# Tuning a minibinder against a Clostridium ASCH domain protein

The target is an ASCH domain-containing protein from Clostridium, or possibly one domain of it. Its binding site combines strands at and near the N-terminus, a neighboring loop and a lysine on a helix.

The target's sequence: MVHTMRLQEKYFDLIRLNRKIIEVRLNDTKRKSLSINDIIIFFKMSNHSESIKVSVDKITKFSSFKCLLSQIDIKDLGISKKDKNVFLQELSSIYSSADEKQLGVLGIKFHILD

The starting binder, a helical design of 74 residues: DRLERAVKRFRYLLQRADDADLTEEEVEEYPDLFRDAIVALRAAGYSIAEIKEKLGIPDVTDDTIERVIRAARQ

Predicted structure:
Amino acid sequence: MVHTMRLQEKYFDLIRLNRKIIEVRLNDTKRKSLSINDIIIFFKMSNHSESIKVSVDKITKFSSFKCLLSQIDIKDLGISKKDKNVFLQELSSIYSSADEKQLGVLGIKFHILD
Amino acid sequence: DRLERAVKRFRYLLQRADDADLTEEEVEEYPDLFRDAIVALRAAGYSIAEIKEKLGIPDVTDDTIERVIRAARQ
Repeated sequence: MVHTMRLQEKYFDLIRLNRKIIEVRLNDTKRKSLSINDIIIFFKMSNHSESIKVSVDKITKFSSFKCLLSQIDIKDLGISKKDKNVFLQELSSIYSSADEKQLGVLGIKFHILD
Repeated sequence: DRLERAVKRFRYLLQRADDADLTEEEVEEYPDLFRDAIVALRAAGYSIAEIKEKLGIPDVTDDTIERVIRAARQ
């Protein structure tokens, strides 16, 4: 199955460089349809003509973004250890804590298709 | 009308990309539709700000829109 997602330029570029191999999302209705070996097309938010095609290797559910960050190698998210709190603040500006608690969150591991 | 249909087609695919998933054919169409809609709106006299509003693409940079327009002239 093919899924489409948009990414901020910095994370898009890190995937293209093979430095980011895990994406983080709420386990919302759209994400509940993800399966291993599915294809994701990422579009760059700053330029919709740029995309990256990846294949899903692993999907892991966590109770919170904080829980996810304690168990996943933060380098696989494309961020440094010193930026962990900034990253959590960024997620809290995107996702409500009520949704996070109700739905849970996903770590989606993938690899680039060429 | 052709312009309005192109804008509606682009907005339709944009919304589906956010709320659902595009088909493989739609994924292939989308980059061309993005560029073509920008060029058509510019040719119709719309400013960059108006293009962003009509297409619902506030996250696309002005530089990207300028580059798309410039590339179409070559």

Every structure and binding outcome here is computed, not measured. Each mutant is built from the incumbent, the best design so far, and compared with it. Substitutions are always in the binder.

## Ile22 and Ala60

The first mutant has isoleucine in place of Leu22, which rests against target Thr4 and Phe43, and alanine in place of Val60, which touches target Ser46. Is the pair expected to raise affinity or lower it?

It is expected to lower it greatly, and no reliable complex emerges. Shifting a branch at 22 or trimming the side chain at 60 could spoil the fit, but either might be responsible.

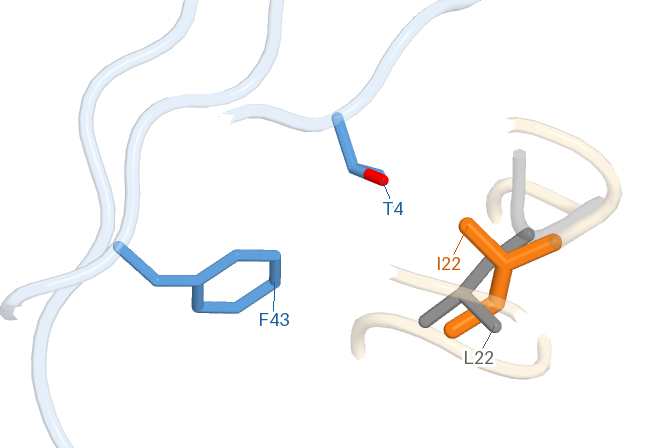
Isoleucine in place of Leu22 near Thr4 and Phe43, with the old side chain gray, the new one orange and target residues blue. Dashes in these pictures mark polar contacts in a single prediction; a bond that most other predictions lack is treated as absent in the text.

## Pro18, Glu22 and Phe60

Proline goes in place of Asp18, which forms a salt bridge with target Arg6. Glutamate in place of Leu22 and phenylalanine in place of Val60 alter the contacts with target Thr4, Phe43 and Ser46. True or false: this mutant binds less tightly than the incumbent?

True, by a wide predicted margin, and its placement is uncertain. Losing a charge pair, putting a charge against an aromatic ring and crowding a loop are all plausible causes.

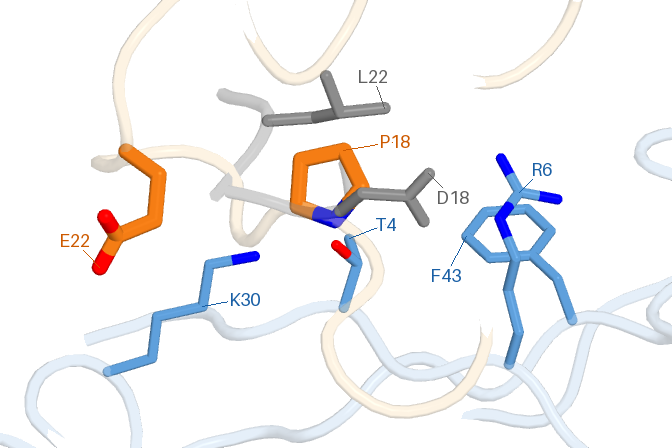
Proline in place of Asp18 and glutamate in place of Leu22, with target Thr4, Arg6, Lys30 and Phe43.

## Thr17 and Val64

Threonine goes in place of Ala17, whose backbone hydrogen-bonds to target Thr4 and Lys30. Valine goes in place of Thr64, which bonds to the backbone of target Ser46 and touches Asn47. Does the mutant hold on as well as before?

Yes, and it is predicted to hold better, so it becomes the incumbent. Thr17 reaches target Phe43 and keeps the Lys30 bond, while binder Leu22 takes over bonding to Thr4. Val64 gives up its hydrogen bond but stays against target Asn47. Added nonpolar contact may explain the gain, though neither substitution can claim it alone.

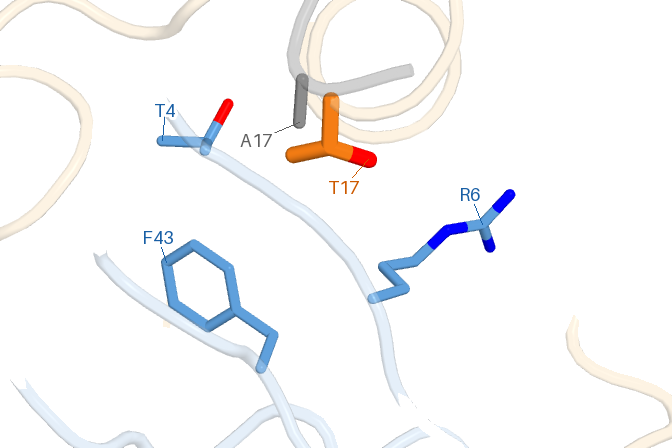
Threonine in place of Ala17, with target Thr4, Arg6 and Phe43.

## Pro60

Is proline in place of Val60, the loop residue against target Ser46, expected to strengthen or weaken binding?

It is expected to weaken it severely, leaving no dependable docking. Proline restricts the backbone and removes its amide hydrogen, so the binder's loop probably cannot keep the shape it needs.

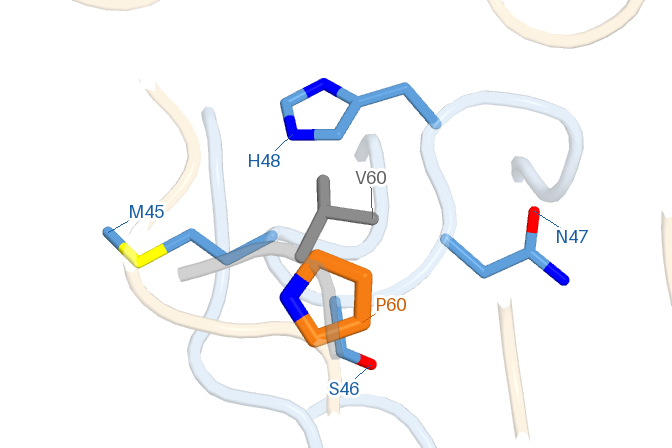
Proline in place of Val60, beside target Met45, Ser46, Asn47 and His48.

## Ser60

Now serine goes in place of Val60, again facing target Ser46. True or false: binding is looser than the incumbent's?

False; predicted binding is roughly equal, and the incumbent stays. Ser60 hydrogen-bonds to the backbone of target Ser46, apparently making up for the lost packing. The position seems to accept a small polar residue as readily as valine.

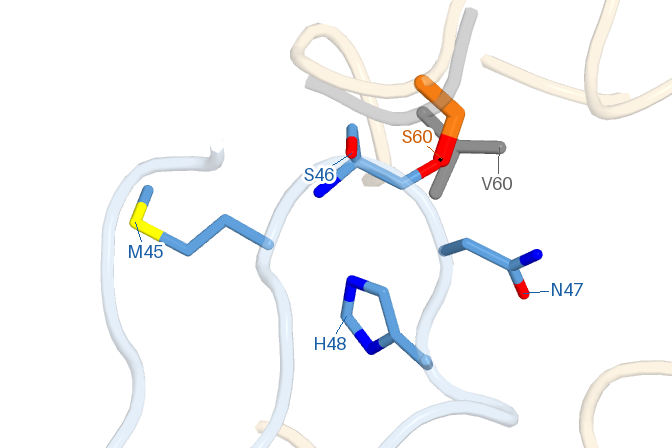
Serine in place of Val60, beside target Met45, Ser46, Asn47 and His48.

## Trp20 and Tyr57

Tryptophan goes in place of Ala20, whose backbone bonds to target Lys30, and tyrosine in place of Ile57, which only grazes target His48. Does the mutant keep its grip?

No, its predicted grip is far weaker, with no trustworthy binding arrangement. Both substitutions put large rings into binder loops, and either could disturb their shape.

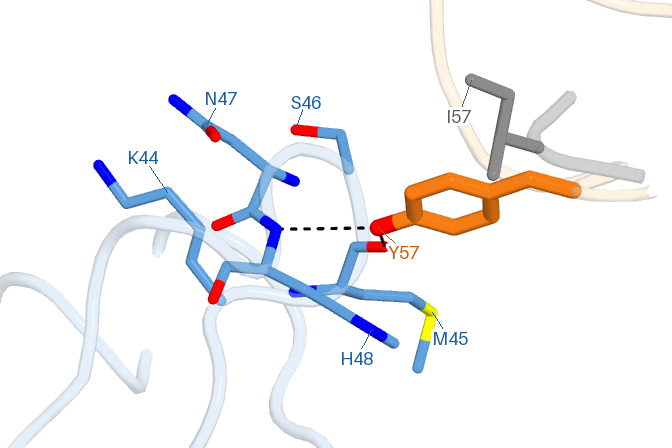
Tyrosine in place of Ile57, near the target stretch from Lys44 to His48.

## Thr21

Binder Asp21 hydrogen-bonds to target His3 and the Thr4 backbone, and forms a salt bridge with Lys30. Is threonine in place of Asp21 expected to enhance affinity or reduce it?

It is expected to enhance it greatly, and this mutant becomes the incumbent. Thr21 leaves those partners to lie against target Met1 and Val2. The backbones of binder Leu14 and Arg16 now bond to target Arg6 and Thr4 respectively, while binder residues 17 and 20 release Lys30. The end of the binder's first helix seems to settle differently along the strand, which may matter more than threonine's own contacts.

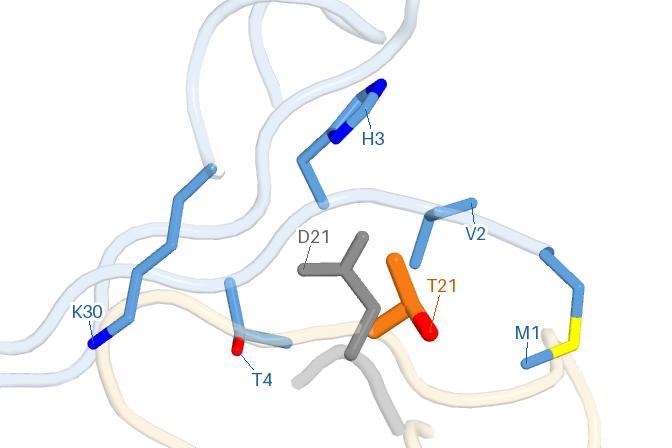
Threonine in place of Asp21, with target Met1, Val2, His3, Thr4 and Lys30.

## Ile27

Isoleucine goes in place of Val27, which sits against target Ile41 from the binder's second helix. True or false: this mutant binds less tightly?

True, and the predicted loss is large. Ile27 reaches target Thr4 as well as Ile41, but binder Asp19 loses its backbone bond with Thr4 and its salt bridge to target Arg25. The extra carbon may disturb the arrangement adopted with Thr21.

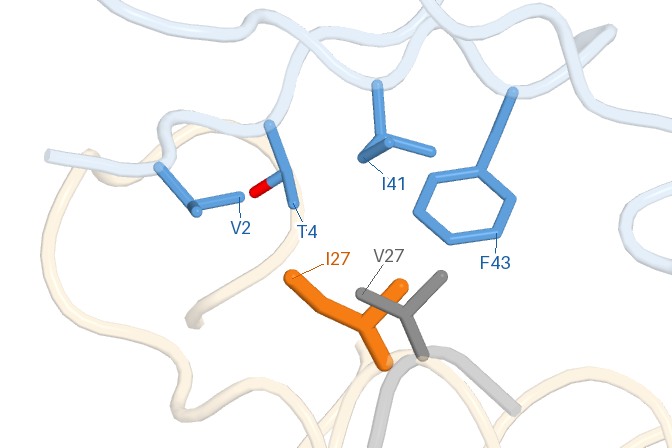
Isoleucine in place of Val27, with target Val2, Thr4, Ile41 and Phe43.

## Leu17, Asp21 and Ile27

Leucine goes in place of Thr17, which currently bonds to target Arg6 and touches Phe43. Aspartate returns in place of Thr21, next to target Met1 and Val2, and isoleucine goes in place of Val27, next to target Ile41. Does the mutant hold on as well as the incumbent?

Yes, and better in the prediction, so all three substitutions carry forward. Leu17 nestles among target Thr4, Met5, Arg6 and Phe43, its backbone bonding to Thr4 and Lys30. Asp21 recovers its polar network, and Ile27 spans target Thr4 and Ile41. Leucine's broad packing may contribute, but its share is not isolated. Ile27, costly alone, evidently depends on its surroundings.

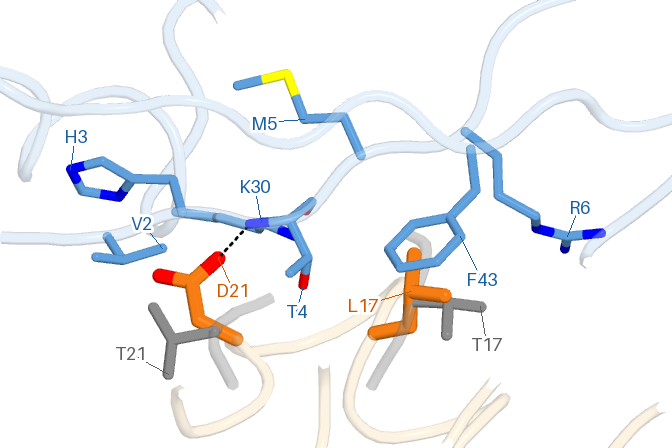
Leucine in place of Thr17 and aspartate in place of Thr21, with target Val2 through Arg6, Lys30 and Phe43.

## Ala17 and Tyr57

Alanine goes in place of Leu17, which lies between the target's first strand and Phe43, and tyrosine in place of Ile57, at the edge of target His48. Is affinity expected to rise or fall?

It is expected to fall steeply, with no convincing complex. Alanine cannot fill leucine's space, but the starting design docks with Ala17, and both Tyr57 mutants lose their pose, so tyrosine is also suspect.

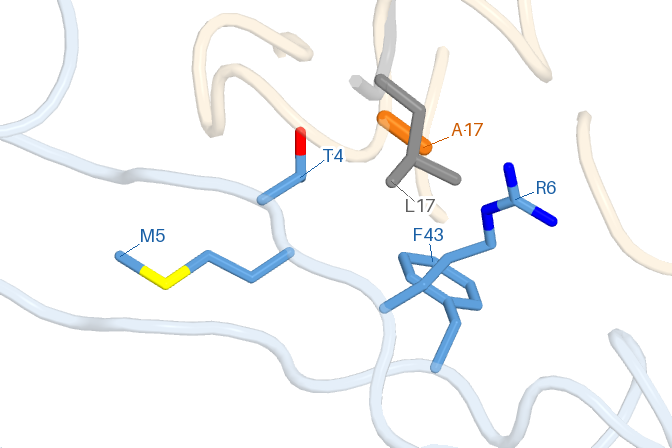
Alanine in place of Leu17, laid onto the incumbent's pose, with target Thr4, Met5, Arg6 and Phe43.

## Phe17 and Glu18

Phenylalanine goes in place of Leu17, in that same spot by target Phe43. Glutamate goes in place of Asp18, which pairs with target Arg6 and bonds through its backbone to Lys30. True or false: binding is weaker?

True, much weaker as modelled. Phe17 packs against the same target residues and Glu18 keeps the salt bridge, but backbone bonds disappear from binder 17 to target Thr4, 18 to Lys30 and Thr61 to Ser46. One or both larger side chains may push the binder out of position.

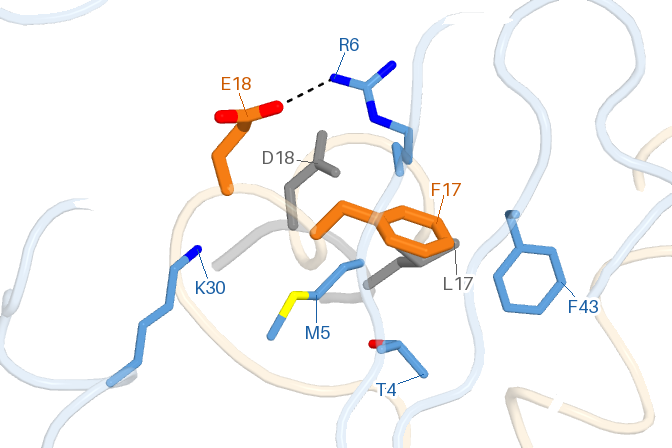
Phenylalanine in place of Leu17 and glutamate in place of Asp18, with target Thr4, Met5, Arg6, Lys30 and Phe43.

## Pro14 and Gln19

Proline goes in place of Leu14, which leans on target Arg6, and glutamine in place of Asp19, which just brushes target Lys30. Does the mutant hold on as firmly?

No, it is predicted to hold far less well, and its position is unresolved. Proline is the likelier cause, since it tends to break helices and this helix carries key contacts, but it is not tested alone.

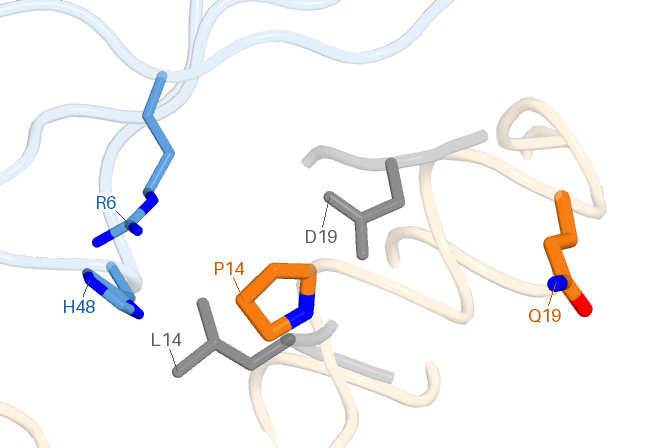
Proline in place of Leu14 and glutamine in place of Asp19, laid onto the incumbent's pose, with target Arg6 and His48.

## Ser21, Phe60 and Ile64

Serine goes in place of Asp21, partner to target His3, Thr4 and Lys30. Phenylalanine in place of Val60 and isoleucine in place of Val64 face target Ser46 and Asn47. Is the set expected to help or harm affinity?

It is expected to harm it badly, and no credible pose results. Added bulk against the target loop may be responsible. Losing Asp21's charge is not a sufficient explanation, given how Thr21 fares.

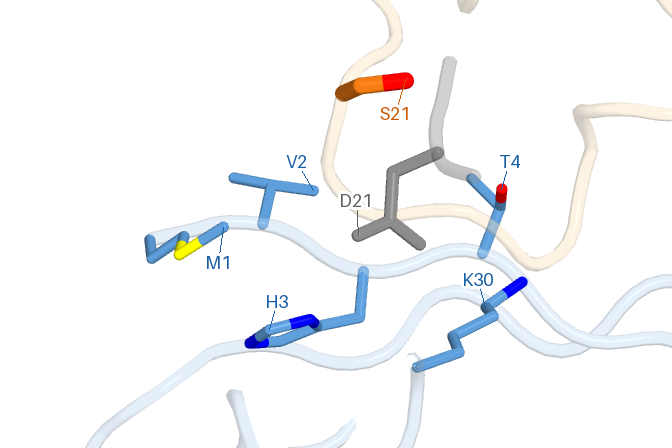
Serine in place of Asp21, laid onto the incumbent's pose, with target Met1 through Thr4 and Lys30.

## Phe14

Phenylalanine goes in place of Leu14, beside target Arg6. True or false: this mutant binds less tightly?

True, with a large predicted drop. The ring touches target Arg6 and His48, and binder Asp18 gains contacts, but Leu17 pulls away from target Thr4 and Met5. The bulkier residue seems to add peripheral contacts at the expense of central packing.

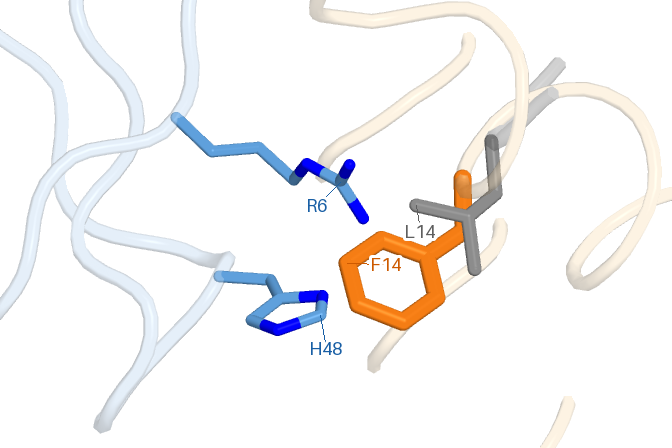
Phenylalanine in place of Leu14, with target Arg6 and His48.

## Asn17

Asparagine goes in place of Leu17, which contacts target Thr4, Met5, Arg6 and Phe43. Does the mutant hold on as well?

No, it is predicted to hold less well. Asn17 hydrogen-bonds to and touches target Thr4 but no longer packs against the other three. The two side chains are similar in size, so leucine's hydrophobic character probably matters.

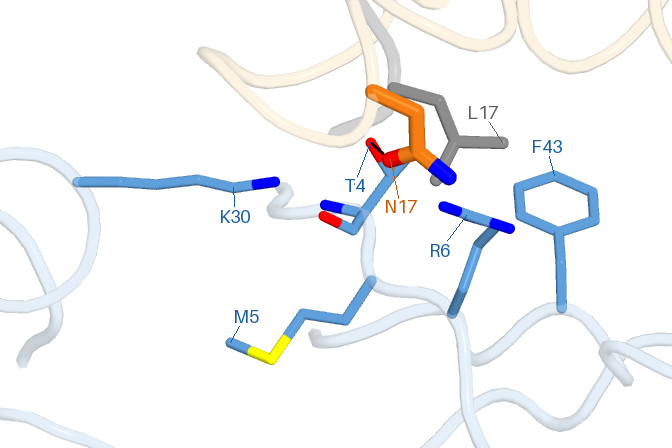
Asparagine in place of Leu17, with target Thr4, Met5, Arg6, Lys30 and Phe43.

## Gln19 and Arg20

Glutamine goes in place of Asp19, which skims target Lys30, and arginine in place of Ala20, whose backbone bonds to that lysine. Is affinity expected to improve or decline?

It is expected to decline. Both positions keep their contacts, but binder Asp18 loses its backbone bond to target Lys30. Removing a negative charge and adding a positive one may make the region less welcoming to the lysine.

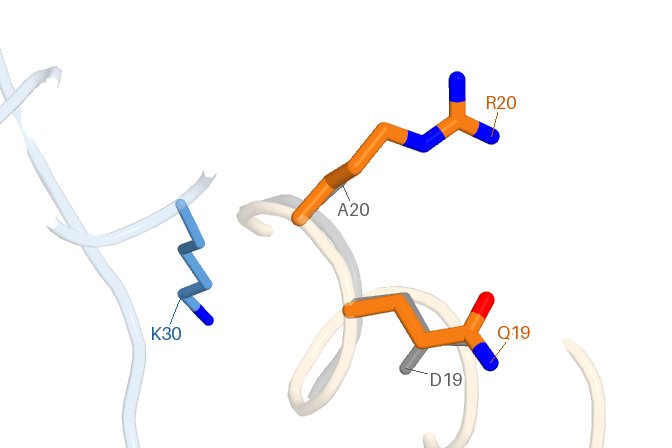
Glutamine in place of Asp19 and arginine in place of Ala20, with target Lys30.

## What this target wants

The best design has leucine in place of Ala17, isoleucine in place of Val27 and valine in place of Thr64, and is predicted to bind far better than the start.

Its sequence: DRLERAVKRFRYLLQRLDDADLTEEEIEEYPDLFRDAIVALRAAGYSIAEIKEKLGIPDVTDDVIERVIRAARQ

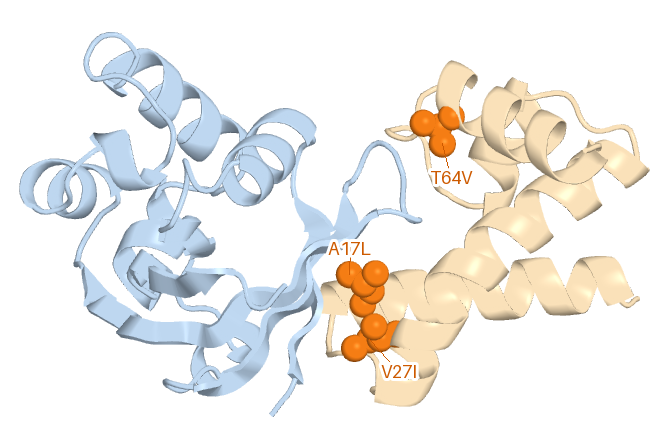
The final complex, with the target pale blue, the binder pale orange and side chains that differ from the start as orange spheres.

The predictions favor a medium-sized hydrophobic residue, leucine, at binder position 17, between the target's first strand and Phe43. Binder Leu14, Leu22 and Ile27 extend this packing, although Ile27 is favored only alongside Leu17 and Asp21. Around it, binder Asp18 and Asp21 pair with target Arg6 and Lys30, reinforced by backbone hydrogen bonds. Threonine at 21 supports an alternative arrangement.

Along the target loop, binder Tyr30, Pro31 and Phe34 cover His48 and Ser49, though they are never varied. Valine or serine suits binder position 60, and valine serves at 64.

The predictions disfavor proline at binder position 60, phenylalanine at 14 and asparagine at 17. With less certainty, since these appear only in combinations, they also disfavor helix prolines, rings at 17, 20, 57 or 60, and added positive charge near target Lys30. Extra contacts seem worthwhile only when the central packing and backbone bonds survive.